A nanobody against an HPt domain protein

The target was an HPt domain-containing protein from Comamonadaceae, and the binder a nanobody, numbered sequentially along its chain. All structures and binding effects here, however believable, were computed rather than measured.

Target: MGKMILSFNASPIVPDAMSWQPAVGLSRLDHDEVLMGEIIALLETALRDRVLDVNMRAHSNDFNSLRQLTHSQLPSLKILGFDQQAKVFEAFESAVVMSDELACKRLTPMVQKIWMSTIESLTQHQRTVAP

Starting design: QVQLQESGGGLVQAGGSLRLSCAASGITISNSLPAWYRQTPGKQRERIAIILRNGRILYVDSVKGRFTISRDDAKNTMYLQMNSLIPEDTAVYYCNLTKLTIEGYQTFWGRGTQVTVSS

Computed backbone of the complex, before any changes:
Amino acid sequence: MGKMILSFNASPIVPDAMSWQPAVGLSRLDHDEVLMGEIIALLETALRDRVLDVNMRAHSNDFNSLRQLTHSQLPSLKILGFDQQAKVFEAFESAVVMSDELACKRLTPMVQKIWMSTIESLTQHQRTVAP
Amino acid sequence: QVQLQESGGGLVQAGGSLRLSCAASGITISNSLPAWYRQTPGKQRERIAIILRNGRILYVDSVKGRFTISRDDAKNTMYLQMNSLIPEDTAVYYCNLTKLTIEGYQTFWGRGTQVTVSS
């Protein structure tokens, strides 16, 4: 299938289209289920601890502080296979660096949605597997 | 500069015991995942014991009940107590620390210490 010529100016990712495949993360960790479980637990805790801060920074349009929060999560997201979510955080970081206020405002709700949906994915995964 | 140094290996009779030590510098054991691995010639290195961040300890079945991993945070040292040794335990034993943060992870290895169990 070739690239569509008639594309609209859409956000990078629609949240409902972003699914997480734990097998990608496991492959990147050489099938070390114990290490993967530890990384999952660390990321899940880090995200939960920051939910109120993320929402406060989003509502106040404090894009620089929000970028610091999203930036610190990027390594764990990439290790675990949250690649599409990481791309949204990277797009947000680029918008902040370029002082593109319209892009920052457009991407902020996506950052918030991804923050919450990632917590849900990690929590559900922890409940379906034993460490 | 991170350095891990094992000691306590050697030759021991079957049924005997050894205690391996691993002193760490440049990294804090209490902020890491301490683990012991072993490797026999021609086989892949195998993790045999690990302490998780929540304090839970996991062992492979072949050493469970005979080996005990522990740590002394004040001395920045980890240990492996090996009891009821059998010839199949003959291997090079490596200590390992994994520093895990939200920004990534790094693993660090000791040089290894030989344990030989004679029948």
């Amino acid at each position: 299938m070739g690239k569509m010529i008639l594309s609209f100016n859409a956000s990078p990712i629609v949240p409902d289209a972003m699914s997480w495949q734990p097998a990608v993360g496991l492959s990147r960790l050489d099938h070390d289920e114990v290490l993967m479980g530890e990384i999952i637990a660390l990321l899940e805790t880090a995200l939960r601890d920051r939910v109120l801060d993320v929402n406060m920074r989003a509502h106040s349009n404090d894009f620089n502080s929000l970028r610091q929060l999203t930036h610190s999560q990027l390594p764990s997201l990439k290790i675990l296979g949250f690649d599409q979510q990481a791309k949204v955080f990277e797009a947000f970081e680029s918008a902040v660096v370029m002082s593109d206020e319209l892009a920052c405002k457009r991407l902020t709700p996506m950052v918030q949605k991804i923050w919450m949906s990632t917590i849900e994915s990690l929590t559900q995964h922890q409940r379906t597997v034993a460490p | 500069q991170v350095q891990l140094q094992e000691s306590g290996g050697g030759l021991v009779q079957a049924g005997g015991s050894l205690r391996l030590s691993c002193a760490a510098s440049g990294i804090t054991i209490s902020n890491s995942l301490p683990a012991w691995y072993r490797q026999t010639p021609g086989k892949q290195r195998e993790r045999i014991a690990i302490i998780l961040r929540n304090g839970r300890i996991l062992y492979v079945d072949s050493v469970k009940g005979r080996f005990t991993i522990s740590r002394d945070d004040a001395k920045n040292t980890m240990y492996l107590q090996m009891n009821s040794l059998i010839p199949e335990d003959t291997a090079v034993y490596y200590c390992n620390l994994t520093k895990l943060t939200i920004e990534g992870y790094q693993t660090f290895w000791g040089r290894g210490t030989q344990v030989t169990v004679s029948s």

The starting design sat on a largely helical surface. From CDR3, Leu100 lay against target Glu38, Ile39 and Leu42, Ile102 against Leu42, Leu43, Ala46 and Gln73, and Tyr105 against Leu29, Leu35, Ile39 and Ile79. Binder Leu33 (CDR1), Leu52 and Arg53 (CDR2) surrounded target Glu38, while CDR2's Ile50 and Leu58 covered target Val34. Framework Arg47 formed a salt bridge with target Asp32. Each round mutated the running best and was compared with it.

1. Leu52→Lys + Glu103→Arg + Tyr105→Val ranked far worse. Lys52 gained a salt bridge to target Glu38, and CDR3 position 103 stayed peripheral. The short Val105, however, no longer reached target Leu29 or Leu35, and binder Ile102 lost target Leu43 and its hydrogen bond to Ser76. These losses probably outweighed the new charge pair.

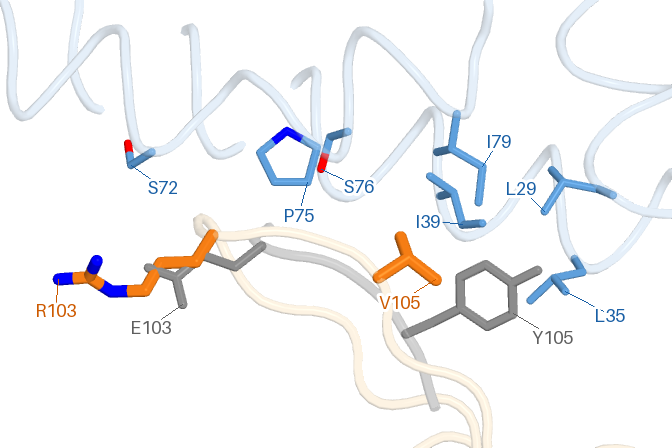
Tyr105→Val and Glu103→Arg near target Leu29, Leu35, Ile39 and Pro75, with old side chains gray, new ones orange and target residues blue. These views use one predicted model apiece and draw its polar contacts as dashes; only those that persist from model to model count as bonds in the text.

2. With Leu33→Arg + Ile102→Trp, the predicted effect was strongly negative. No reliable pose emerged, so contacts could not explain it. Tryptophan may have been too bulky for the site around target Leu42 and Ala46.

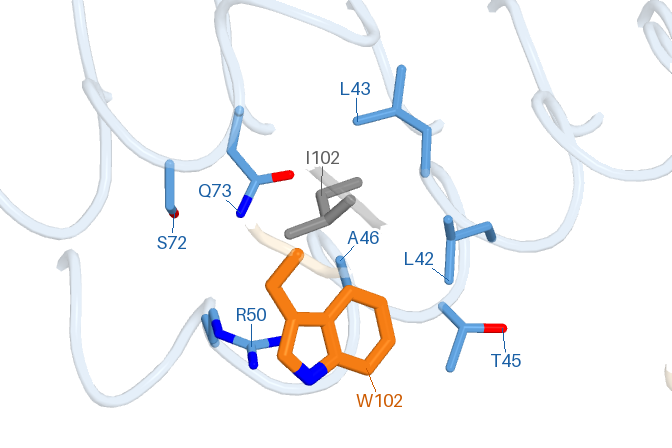
Ile102→Trp beside target Leu42, Leu43, Ala46 and Gln73.

3. Leu52→Val + Arg53→Phe was predicted to bind much worse, and its placement was uncertain. Both original residues had contacted target Glu38, and Arg53 had also touched Leu42. Removing a positive charge beside the glutamate was a plausible cost.

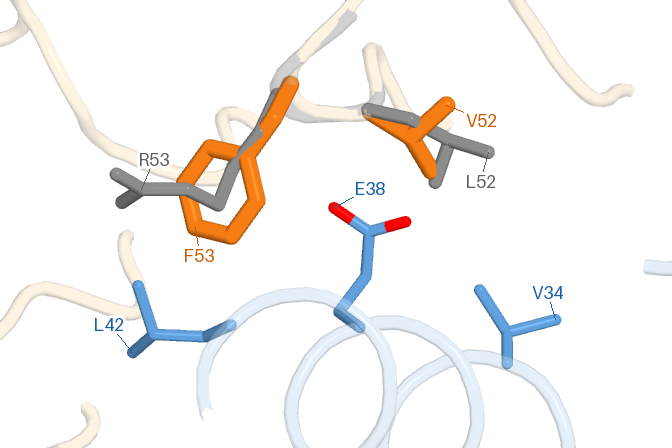
Arg53→Phe and Leu52→Val, overlaid on the earlier pose, near target Val34, Glu38 and Leu42.

4. The modelled interaction became much weaker with Ile50→Thr + Arg56→Lys + Gly104→Leu. Previously, Ile50 had covered target Val34, CDR2's Arg56 had rested on Pro131, and CDR3's Gly104 had grazed Pro75 and Ile79. Without a dependable pose, the cause remained open.

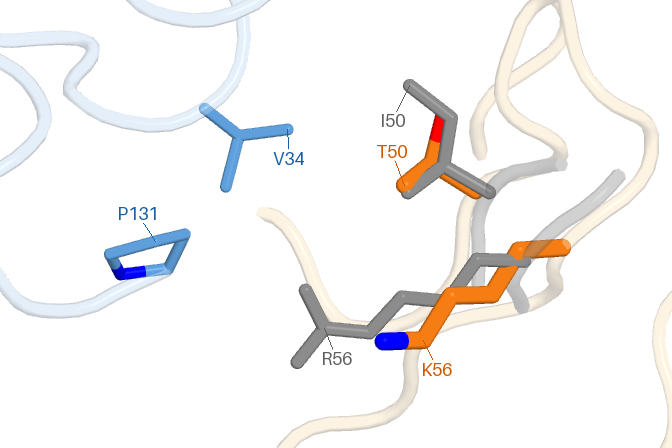
Ile50→Thr and Arg56→Lys near target Val34 and Pro131.

5. Leu52→Lys + Arg56→Ile + Ile102→Gln ranked far worse. Lys52 paired with target Glu38, but Ile56 let go of Pro131, and Gln102 only brushed Arg50 and Ser72. Binder Tyr105 also lost target Leu29 and Leu35. A polar amide seemed a poor match for the hydrophobic patch that Ile102 had filled.

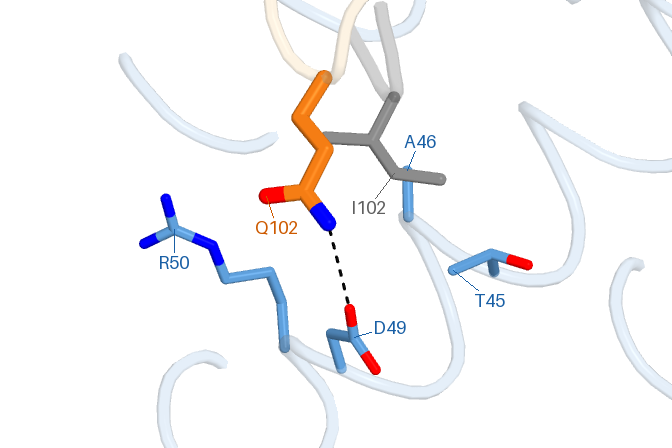
Ile102→Gln, with the old binder overlaid on the new pose, near target Ala46, Asp49 and Arg50.

6. Ile102→Met + Tyr105→Phe was predicted to bind worse. Met102 left the target's Leu42 patch and merely skimmed Ser72, while Phe105 kept the tyrosine's partners except Leu29. Binder Thr98 gained target Leu35, but Ile50 lost Val34. Hydrophobicity alone was apparently insufficient at position 102.

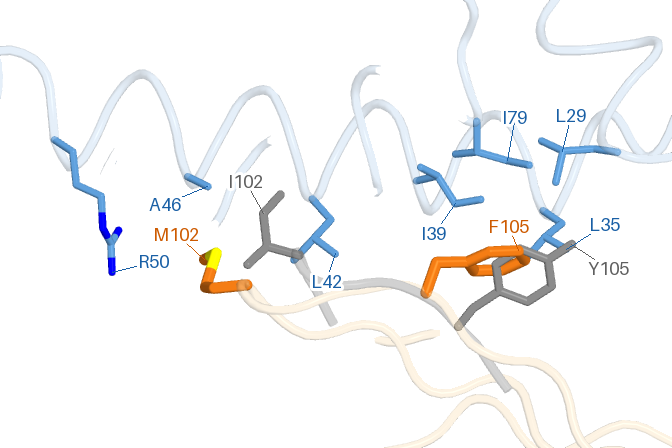
Ile102→Met and Tyr105→Phe among target Leu29, Leu35, Ile39, Leu42 and Ala46.

7. For Leu58→Gln + Thr98→Val + Thr101→Leu, the predicted effect was strongly negative. Leu58 had lain against target Val34, whereas the CDR3 threonines had made only glancing contact. The variant could not be placed reliably, leaving the loss unexplained.

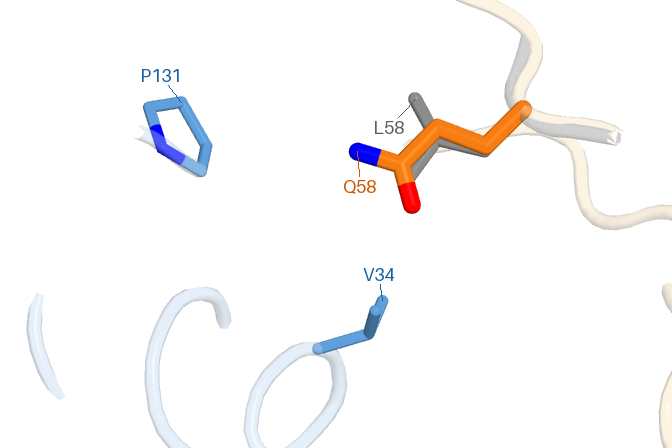
Leu58→Gln, overlaid on the earlier pose, near target Val34 and Pro131.

8. Leu33→Ile + Ile50→Trp + Arg53→Leu ranked far worse and gave no trustworthy pose. The original residues had met target Glu38, Val34 and Leu42. Crowding by tryptophan or loss of the arginine's charge could have contributed.

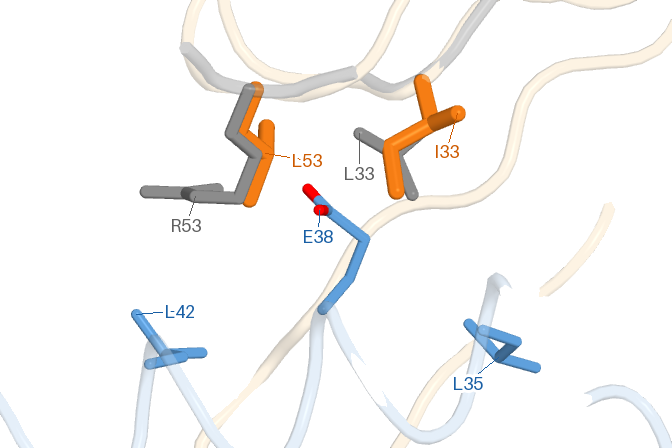
Arg53→Leu and Leu33→Ile, overlaid on the earlier pose, near target Leu35, Glu38 and Leu42.

9. Thr98→Arg + Leu100→Met weakened the modelled interaction. The binder adopted a different pose, in which Arg98 formed a salt bridge with target Asp30 and a hydrogen bond to the Arg28 backbone. Position 100 exchanged target Glu38, Ile39 and Leu42 for Lys78. The new polar contacts apparently did not repay the lost packing.

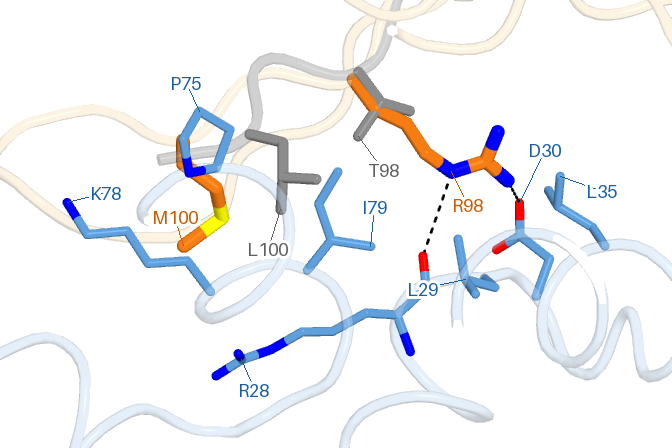
Leu100→Met and Thr98→Arg, with the old binder overlaid on the new pose, near target Arg28, Asp30 and Lys78.

10. Leu52→Lys + Ile57→Leu + Ile102→Leu ranked better and became the running best. Leu102 kept target Leu42, Leu43 and Ala46, gave up Gln73, and added a backbone-to-backbone hydrogen bond with Ser76. Lys52 lay against target Glu38 without a salt bridge, CDR2 position 57 remained out of contact, and binder Tyr105 lost Ile39 and Ile79. Leucine may have seated the loop better, although no mutation was tested alone.

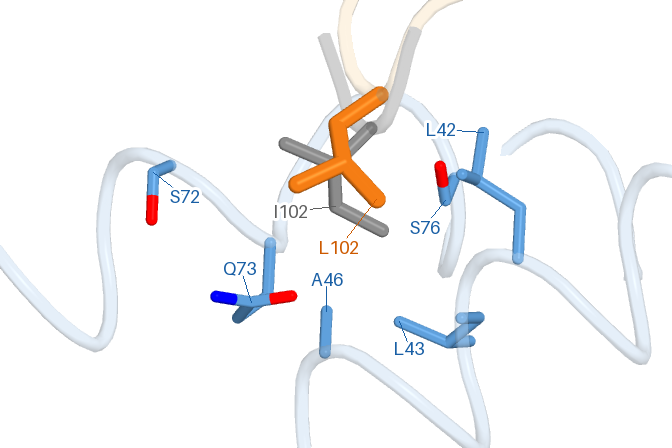
Ile102→Leu beside target Leu42, Leu43, Ala46 and Ser76.

11. The predicted effect of Leu58→Ala + Leu102→Asp + Tyr105→Phe was negative. In a shifted pose, Asp102 abandoned the hydrophobic patch for a salt bridge with target Arg50. Ala58 scarcely reached target Val34, and Phe105 traded Leu29 and Leu35 for Ile39. Again, a charge pair seemed not to compensate for lost packing.

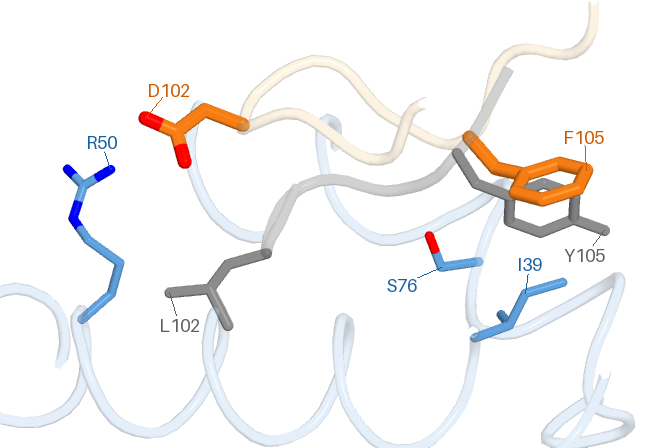
Leu102→Asp and Tyr105→Phe, with the old binder overlaid on the new pose, near target Ile39, Arg50 and Ser76.

12. Thr101→Met + Leu102→Thr was predicted to bind far worse. Met101 found no lasting partner, and Thr102 only grazed target Ser72 and Ser76, losing the leucine's packing and hydrogen bonds. Threonine was probably too short and polar to reach into the patch.

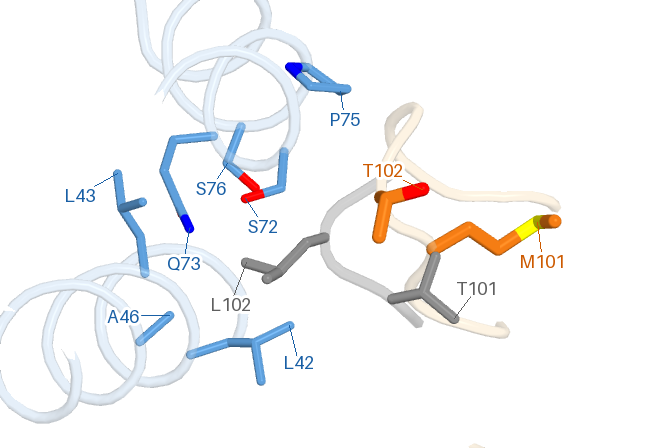
Leu102→Thr and Thr101→Met near target Leu42, Leu43, Ala46 and Ser76.

13. With Pro34→Leu + Leu100→Ile, the modelled interaction grew stronger, and this design became the running best. Ile100 kept target Glu38 and Ile39 and exchanged Leu42 for Leu35. Binder Leu33 gained target Val34, while Leu58 lost it and Arg53 lost Leu42. The binder's position 34, in CDR1, had no steady contact before or after. Either a better fit of isoleucine or an indirect effect of replacing proline could have helped.

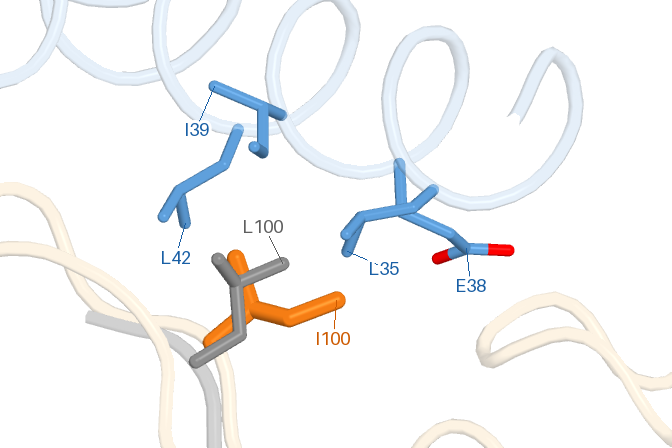
Leu100→Ile among target Leu35, Glu38, Ile39 and Leu42.

14. Asn31→Gly + Asn54→Asp ranked about the same, so the running best stayed. Neither position, in CDR1 and CDR2 respectively, held a steady contact before or after. Binder Arg56 lost target Pro131 at little apparent cost.

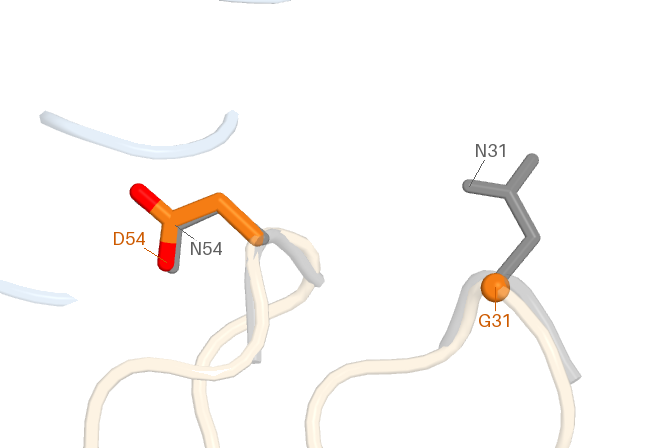
Asn31→Gly and Asn54→Asp, with no target residue close enough to draw.

15. The predicted effect of Thr28→Ala + Ser32→Gln was neutral. Both CDR1 positions stayed clear of the target, which probably explained their tolerance.

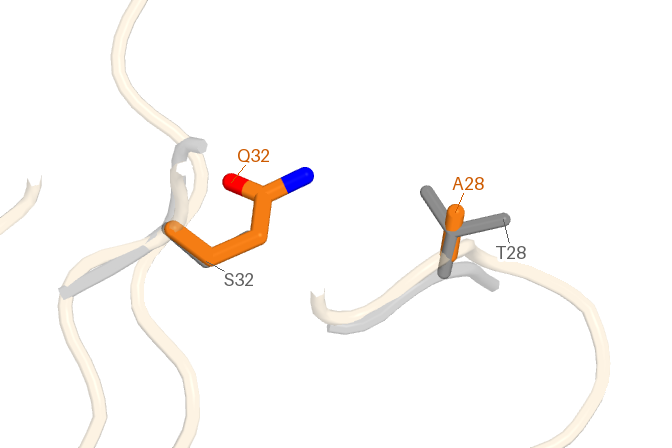
Thr28→Ala and Ser32→Gln, with no target residue near enough to show.

16. Thr28→Ala + Asn54→Asp left the modelled interaction essentially unchanged. As before, neither site engaged the target, and the added negative charge found no partner.

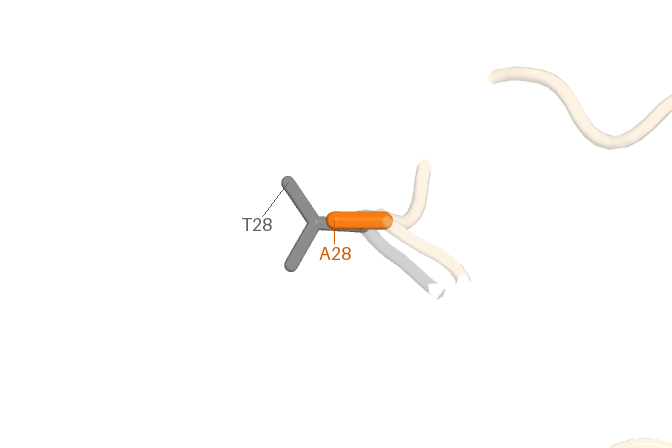
Thr28→Ala, with no target residue within drawing range.

17. Leu33→Tyr + Ile100→Leu ranked far worse, with no credible pose. Leu33 had touched target Val34 and Glu38, and Ile100 had lain on Leu35, Glu38 and Ile39. Since earlier designs had docked with Leu100, the bulky tyrosine was the likelier cause.

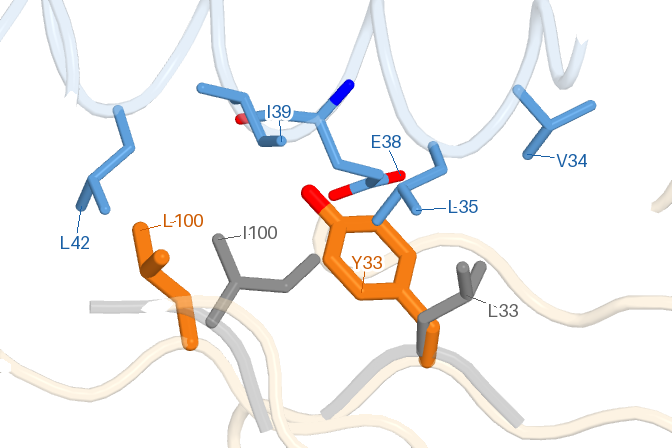
Ile100→Leu and Leu33→Tyr, overlaid on the earlier pose, near target Val34, Leu35, Glu38 and Ile39.

18. Lys52→Leu + Arg53→Phe was predicted to bind much worse. In the running best, Arg53 had held target Glu38 through a salt bridge and hydrogen bonds, with Lys52 alongside. The variant docked differently, with Leu52 on target Leu42 and Phe53 on Pro75, Ser76 and Ile79. Losing both positive charges probably released this anchor.

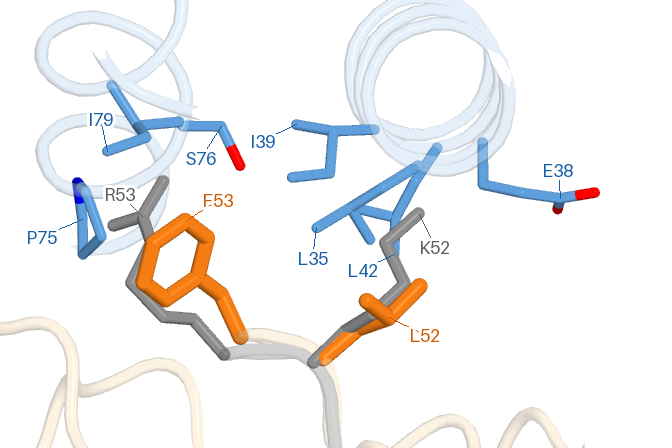
Arg53→Phe and Lys52→Leu, with the old binder overlaid on the new pose, near target Glu38, Leu42, Pro75 and Ile79.

The best design overall came from round 13 and carried Pro34→Leu + Leu52→Lys + Ile57→Leu + Leu100→Ile + Ile102→Leu. It ranked far better than the start, and its interface was predicted with confidence.

Final design: QVQLQESGGGLVQAGGSLRLSCAASGITISNSLLAWYRQTPGKQRERIAIIKRNGRLLYVDSVKGRFTISRDDAKNTMYLQMNSLIPEDTAVYYCNLTKITLEGYQTFWGRGTQVTVSS

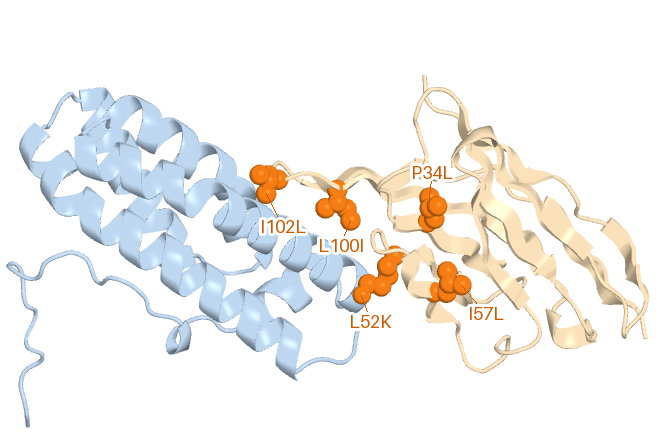
The final complex, with the target pale blue, the binder pale orange and side chains that differ from the start as orange spheres.

The predictions favored branched aliphatic side chains in CDR3: Ile100 on target Leu35, Glu38 and Ile39, and Leu102 on Leu42, Leu43 and Ala46, its backbone bonded to Ser76. Tyr105 covered target Leu29 and Leu35. The target's acidic residues were matched by positive side chains, Arg53 and Lys52 at Glu38 and Arg47 at Asp32, while binder Leu33 and Ile50 covered target Val34.

Although mutations were always tested together, the predictions argued against replacing Arg53 with a hydrophobic residue, altering Leu33, Ile50 or Tyr105, and putting anything polar, bulky or unbranched at position 102. New salt bridges that came at the expense of hydrophobic packing were also disfavored. Binder positions 28, 31, 32 and 54 tolerated the changes tried but offered no predicted gain.